# Substitutions in a minibinder against ribosomal protein uL29

The target is large ribosomal subunit protein uL29 from *Ehrlichia canis*.

Target sequence: MDIVDIRSKTSDELRELLASLRKELVDAVLNRKIDKSGNHFYCVNIKRDIARVLTVLNERKKEERHV

Starting binder: GSLEEKFEAAADEVGSKESIRKFFKEIMESLVEIAIAMGASEEEVEELKEDTEEMMEYAVEKLAEIKDEKEKRRQVKKIVRLVIEQFLEFIASQ

Modelled complex:
């Protein structure tokens, strides 16, 4: 998911997305959706999306404190 | 780190769905204490609990489906590492 797409979402939408991404990450880690042949990049992509969502949510919290 | 090693050793004792749930609850309590010690606000602690609780309950359900006890304990250890990693990522993002 592109950072522009993440930034277009409301904070409530991002929290819902975060919960969904974390469940996908659990599935990936438990090898329910990943085989051993190289699909481990799926976990990396999920982790990257989670980090981006957290970054945007944190930026919005910092903006609220300065306003 | 030392926290991961402590919980990974305790993961060898899990078996039932209820024991896994109790174990993850203990991990959550420990993570909350660490967040407070690192200066997390009450609001941040509440967000951490809400975000992590849903993920942990989902993980408990999926781990309980594993029939091989040796494989179950191996997967529990992987989830422990994942939970700690996600906690540290949340704190670092603050």
């Amino acid at each position: 998911m592109d950072i522009v797409d993440i930034r277009s979402k409301t904070s409530d939408e991002l929290r819902e997305l975060l919960a969904s991404l974390r469940k996908e990450l659990v599935d990936a880690v438990l090898n329910r959706k990943i085989d051993k042949s190289g699909n481990h990049f799926y976990c990396v992509n999920i982790k990257r999306d989670i980090a981006r969502v957290l970054t945007v949510l944190n930026e919005r919290k910092k903006e609220e404190r300065h306003v | 780190g030392s926290l991961e090693e402590k919980f990974e050793a305790a993961a060898d004792e899990v078996g039932s769905k209820e024991s896994i749930r109790k174990f993850f609850k203990e991990i959550m309590e420990s993570l909350v204490e660490i967040a407070i010690a690192m200066g997390a606000s009450e609001e941040e602690v509440e967000e951490l609990k809400e975000d992590t609780e849903e993920m942990m309950e989902y993980a408990v359900e999926k781990l309980a489906e594993i029939k091989d006890e040796k494989e179950k304990r191996r997967q529990v250890k992987k989830i422990v590492r994942l939970v700690i990693e996600q906690f540290l990522e949340f704190i670092a993002s603050q």

All structures and effects on binding here are computed predictions, not measurements.

## Trial 1

As a result of E54→R and I79→S, much predicted affinity is lost, and the binder cannot be placed reliably. In the template, initially the starting binder, E54 forms a salt bridge with target K23, and I79 rests against target V29 and L30. Arginine reverses the charge, while serine removes hydrophobic surface. Their effects cannot be separated here.

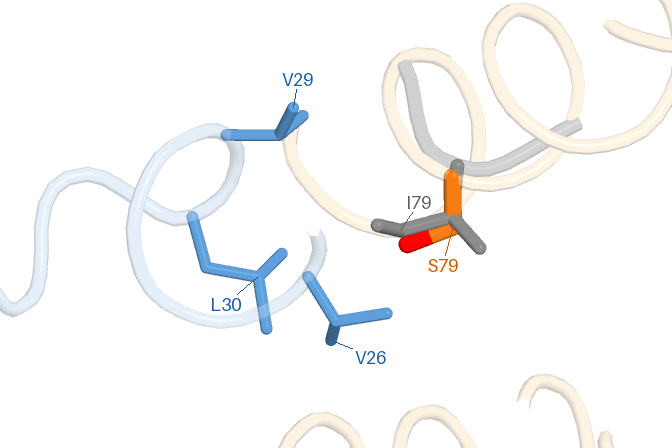
I79→S overlaid on the template pose near target V26, V29 and L30, with the old side chain gray, the new one orange and target residues blue. These views use one predicted model apiece and draw its polar contacts as dashes; the text counts only contacts that most of the models share.

## Trial 2

According to the structural model, E43→D leaves binding essentially unaffected. Neither acid makes lasting contact with the target, so shortening this helix 3 side chain probably matters little. The template stands.

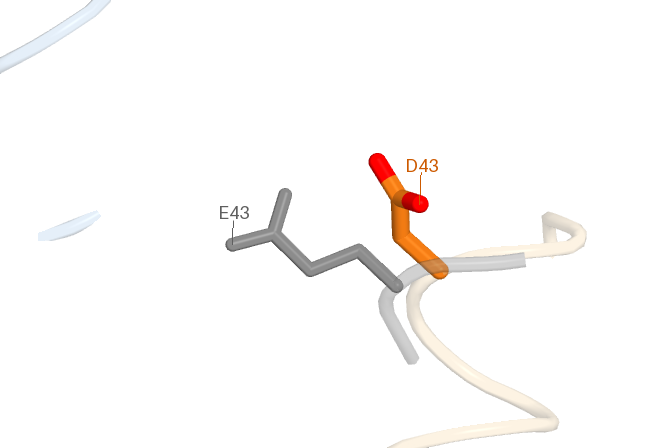
E43→D, with no target residue near enough to show.

## Trial 3

The form carrying R74→K, L82→P and Q94→S is predicted to perform far worse than the template, with no dependable placement. Binder R74 has no regular partner, and Q94 only grazes the target, but L82 lies against target L25 and V26. Proline is the likeliest culprit, since it would remove that leucine and disrupt helix 4's backbone hydrogen bonding.

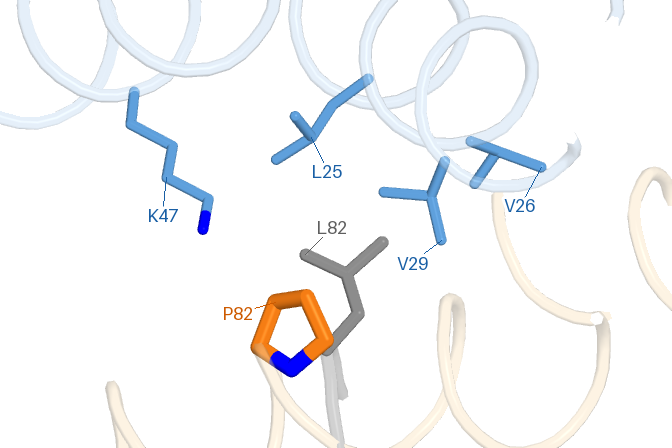
L82→P overlaid on the template pose near target L25, V26, V29 and K47.

## Trial 4

With E47→W, Q75→V and S93→L, predicted affinity falls sharply and the binding mode becomes uncertain. In the template, E47 pairs with target K61, Q75 touches target L30, and the backbone of S93 hydrogen-bonds to target N58. Tryptophan cannot keep the salt bridge, and leucine may crowd its neighbors, but neither can be singled out.

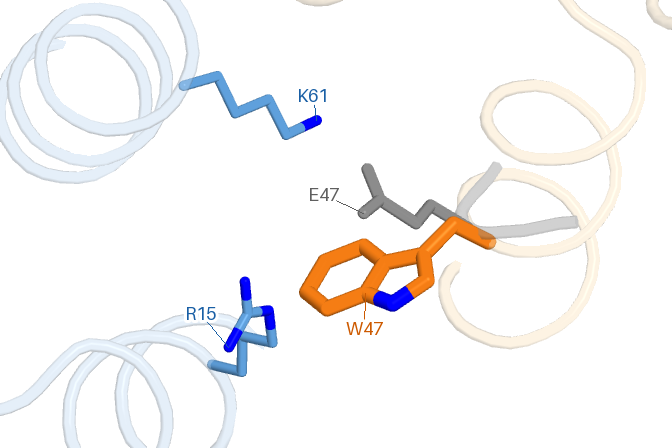
E47→W overlaid on the template pose near target R15 and K61.

## Trial 5

According to the model, E54→V, K62→E and F90→M greatly decrease binding, leaving no trustworthy arrangement. Valine gives up the salt bridge to target K23, glutamate reverses a charge beside target L30, and methionine replaces a ring that only skims target L54. The loss belongs to the set as a whole.

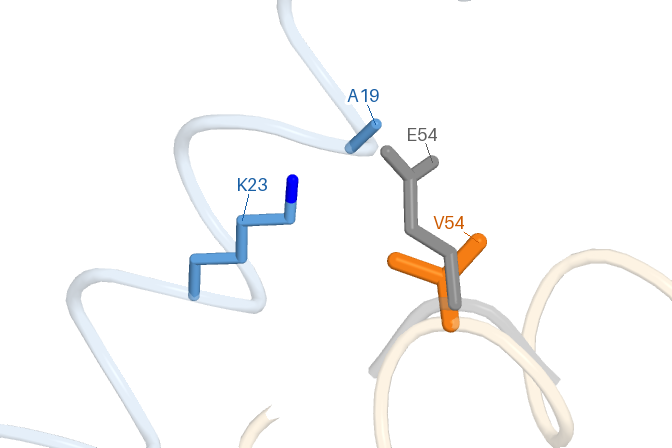
E54→V overlaid on the template pose near target A19 and K23.

## Trial 6

The Y58→R, Q75→E and Q94→I form is predicted to fare far worse than the template and cannot be docked with confidence. Binder Y58 lies across target K23, V26 and D27 and hydrogen-bonds to D27. Losing that broad aromatic face is a plausible cause, although a new charge at binder position 75, beside target L30, could contribute.

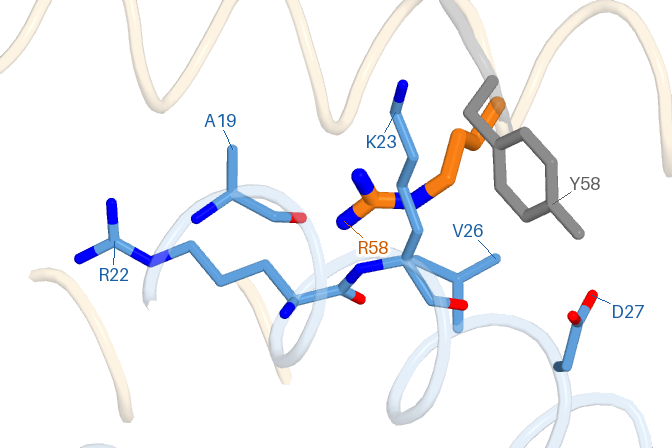
Y58→R overlaid on the template pose near target A19, R22, K23, V26 and D27.

## Trial 7

As a result of E44→D, predicted affinity is neither gained nor lost. The aspartate forms a salt bridge with target K61 that the glutamate lacked, but binder K78 loses its hydrogen bond to the backbone of target V29. These changes may offset each other, and the template stays.

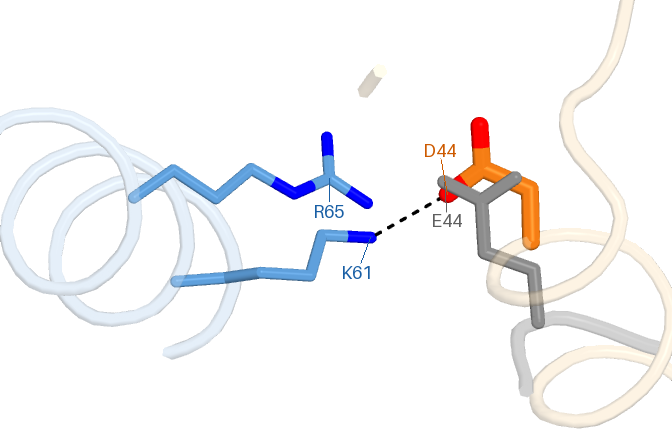
E44→D beside target K61 and R65.

## Trial 8

In the model, A59→V and L82→Y decrease binding severely, and no convincing complex emerges. Binder A59 sits against target V26, and L82 against both L25 and V26. Each replacement adds bulk to the same hydrophobic patch, suggesting that it has little spare room.

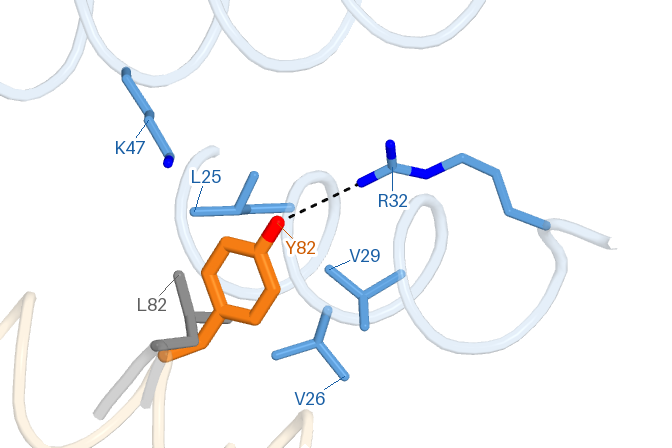
L82→Y among target L25, V26, V29, R32 and K47.

## Trial 9

Against the target, the F90→W form is predicted to perform better, and it becomes the template. Tryptophan, like phenylalanine, only brushes target L54. Meanwhile, the K78 hydrogen bond and the I79 contact with target V29 both disappear. The contacts do not explain this gain.

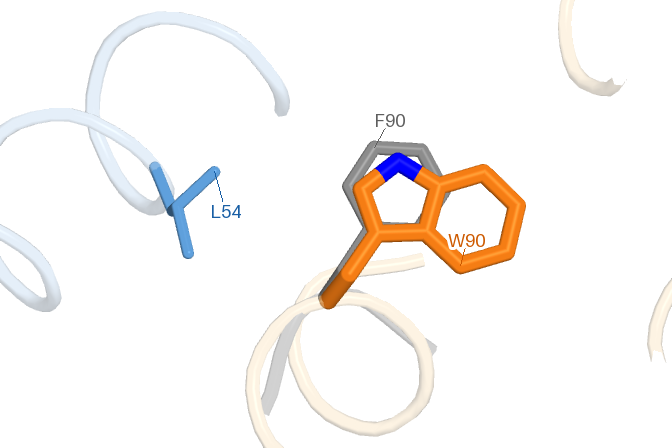
F90→W beside target L54.

## Trial 10

With Q75→V, E85→L and S93→N, predicted affinity is lost. Valine keeps the contact with target L30, and asparagine adds a hydrogen bond to target T55 while retaining those serine's contacts with target L54 and N58. Leucine, however, abandons the salt bridge to target K47, and binder A59 and I79 slip away from target V26. These losses may outweigh the new bond.

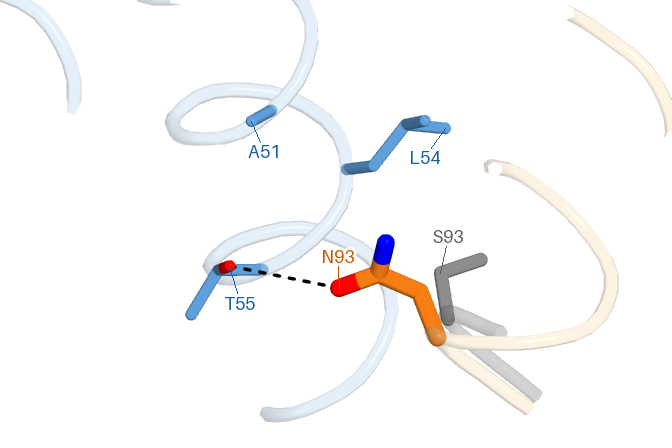
S93→N near target A51, L54 and T55.

## Trial 11

According to the model, D51→Q and E89→M increase binding, and both join W90 in the template. Aspartate only grazes target L18 and R22, whereas the longer, neutral glutamine settles against L18. Methionine lies against target I50 and A51, where glutamate met A51 and L54. Removing charges from beside nonpolar residues plausibly helps, even though binder E47 loses its salt bridge to target K61.

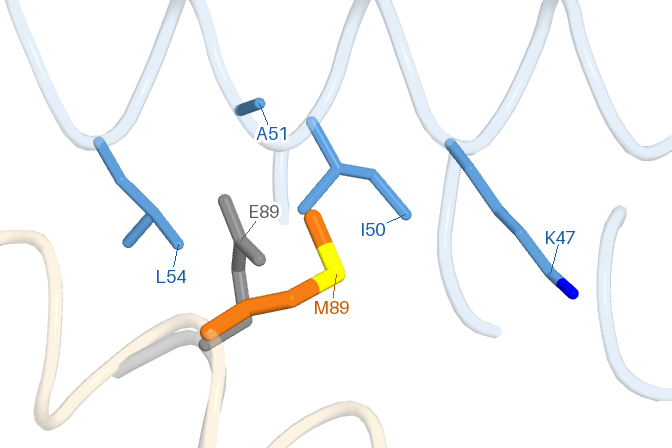
E89→M near target K47, I50, A51 and L54.

## Trial 12

The S93→A and Q94→H form is predicted to perform worse than the template. Alanine preserves the contact with target L54 and the backbone hydrogen bond to target N58, and histidine hydrogen-bonds to target K61 as glutamine does. With the same partners throughout, the decline has no evident explanation.

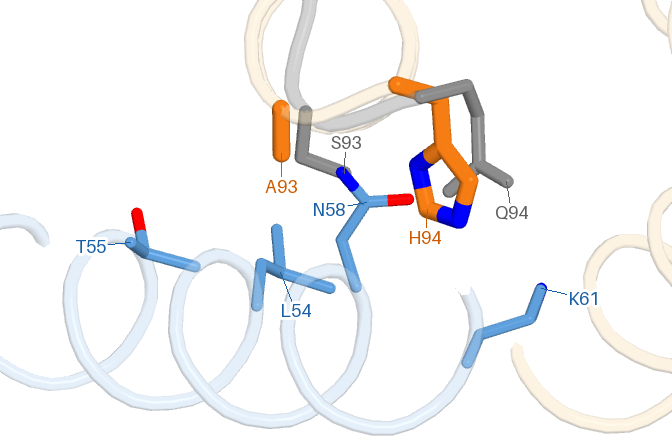
S93→A and Q94→H near target L54, T55, N58 and K61.

## Trial 13

As a result of E44→D and I79→R, predicted affinity drops steeply and the binder's position becomes unreliable. In this template, E44 pairs with target K61, and I79 nestles against target V26 and L30. Since E44→D alone was harmless on an earlier template, suspicion falls on arginine, which brings a charge into a hydrophobic patch.

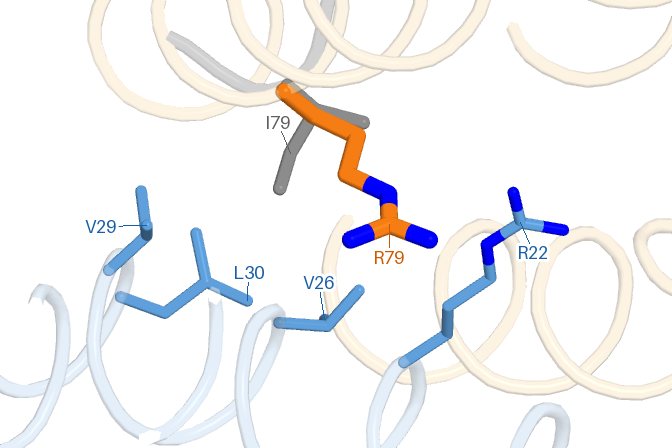
I79→R overlaid on the template pose near target R22, V26, V29 and L30.

## Trial 14

According to the model, K62→L greatly decreases binding, with no credible placement remaining. Binder K62 makes only glancing contact with target D27 and L30, too little to explain so large an effect. Its positive charge near D27, or its long flexible chain, may matter more than the contacts suggest.

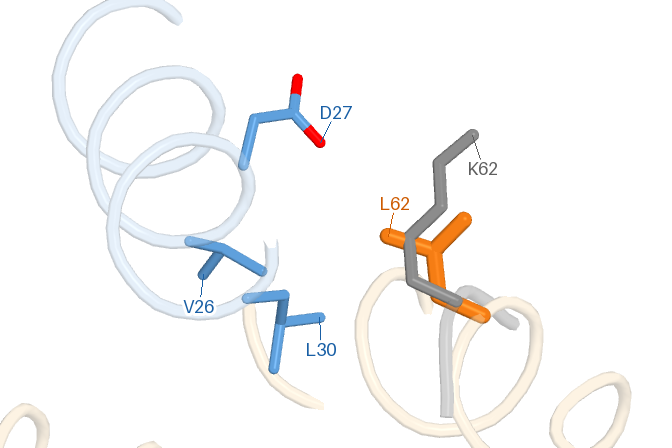
K62→L overlaid on the template pose near target V26, D27 and L30.

## Trial 15

The W90→A form is predicted to perform on a par with the template, which is retained. Alanine sits against target L54, which tryptophan only brushed. Among other shifts, target K61 switches partners from binder E44 to E47. A large ring at position 90 appears dispensable in this background.

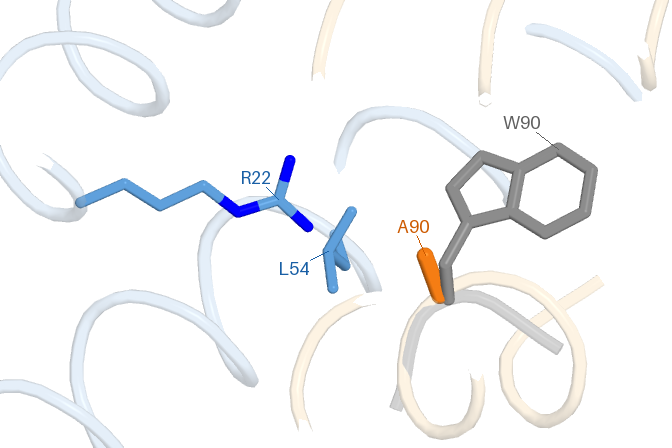
W90→A near target R22 and L54.

## Trial 16

With D12→N, predicted affinity holds about level, so the template is unchanged. This helix 1 position does not engage the target with either side chain, which probably explains why its charge matters little.

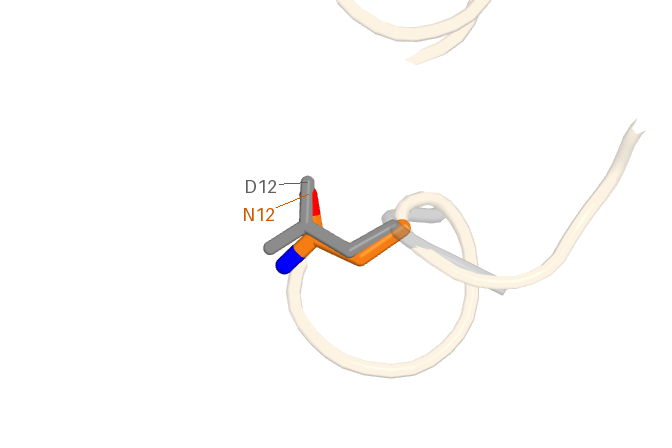
D12→N, with no target residue within drawing range.

## Trial 17

In the model, E47→P and E71→D decrease binding substantially. Binder position 71 stays clear of the target, while proline loses E47's faint contact with target R15. Binder E44 also loses its salt bridge to target K61, and I79 leaves target V26. Proline may distort helix 3, at a cost that new contacts from binder Q51, Q86 and W90 do not repay.

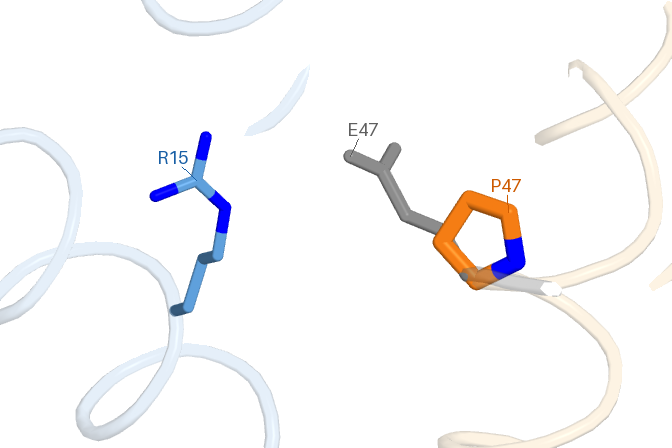
E47→P near target R15.

## Trial 18

The A37→G form is predicted to perform about as well as the template, which stays. Glycine can loosen a helix, but this helix 2 position has no persistent target partner before or after, and it appears to tolerate the change.

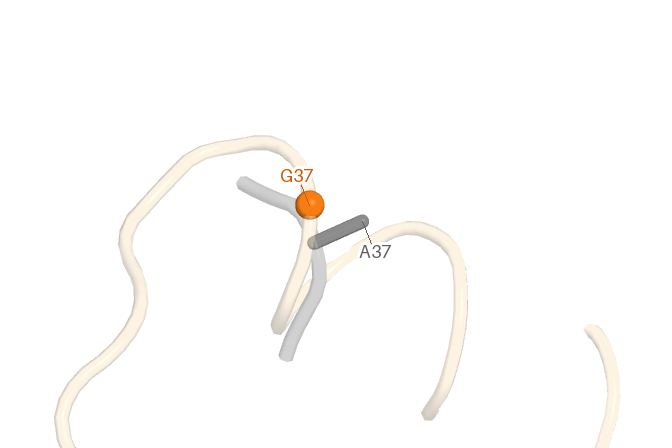
A37→G, with no target residue close by.

## Trial 19

As a result of E44→D, E54→R and W90→A, predicted affinity is gained, and all three are kept. Aspartate pairs with target R65 as well as K61. Arginine trades the salt bridge with target K23 for one with target E16 and leans on target A19, despite the like charge of K23 nearby. Alanine meets target L54. Binder E47 regains target K61, and K78 and I79 regain target V29.

E44→D and W90→A were each neutral alone, so the gain may come from arginine or from the combination. Arginine's acceptance here also points to I79→S as the likelier problem in trial 1, although the template differed.

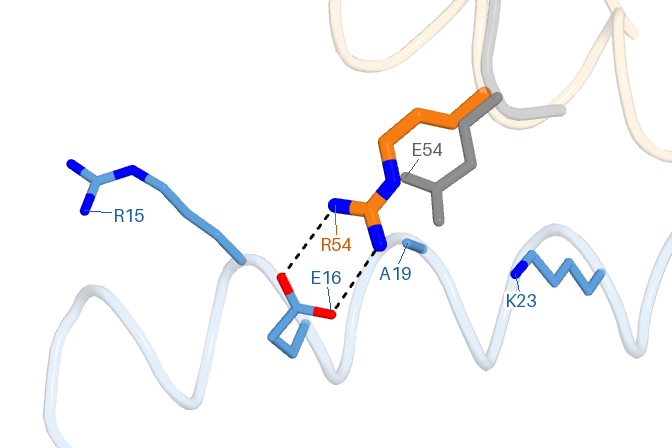
E54→R near target R15, E16, A19 and K23.

## The best design and what the target wants

Trial 19 gives the best design, with a confidently modelled interface and far better predicted binding than the start. It carries E44→D, D51→Q, E54→R, E89→M and F90→A.

Final binder: GSLEEKFEAAADEVGSKESIRKFFKEIMESLVEIAIAMGASEEDVEELKEQTERMMEYAVEKLAEIKDEKEKRRQVKKIVRLVIEQFLMAIASQ

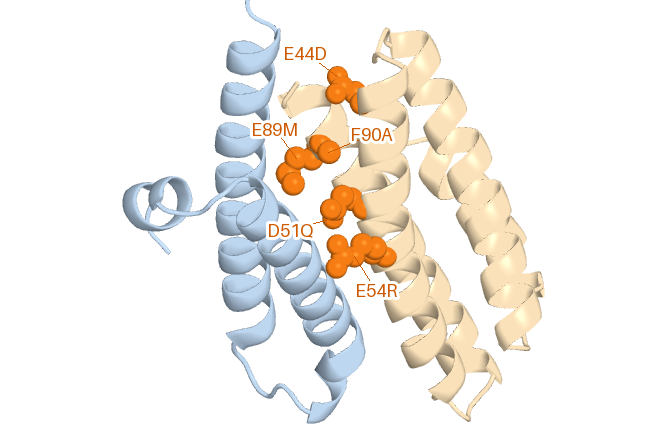
The final complex, with the target pale blue, the binder pale orange and side chains that differ from the start as orange spheres.

The predictions favor close-fitting nonpolar surfaces from helices 3 and 4 against target L25, V26, V29 and L30. Binder M55, A59, I79 and L82 supply these, with Y58 adding an aromatic face and a hydrogen bond to target D27. Binder Q75, K78 and Q86 border the patch. K62 is worth keeping, since replacing it with leucine alone causes a large predicted loss.

Around this core, the model favors complementary charges: binder D44 facing target K61 and R65, E47 facing target R15 and K61, E85 facing target K47, and R54 reaching target E16. Uncharged side chains appear to suit binder position 51, beside target L18, and position 89, beside target L54 in the final design. Position 90 accepts a small or large nonpolar residue, and every variant replacing S93 fares worse, though always alongside other changes.

The predictions argue against proline in the contacting helices, polar or charged residues at binder position 79, and extra bulk at 59 and 82 together. These cautions are inferred from combined substitutions. Mild changes at binder positions 12, 37 and 43, off the interface, make little predicted difference.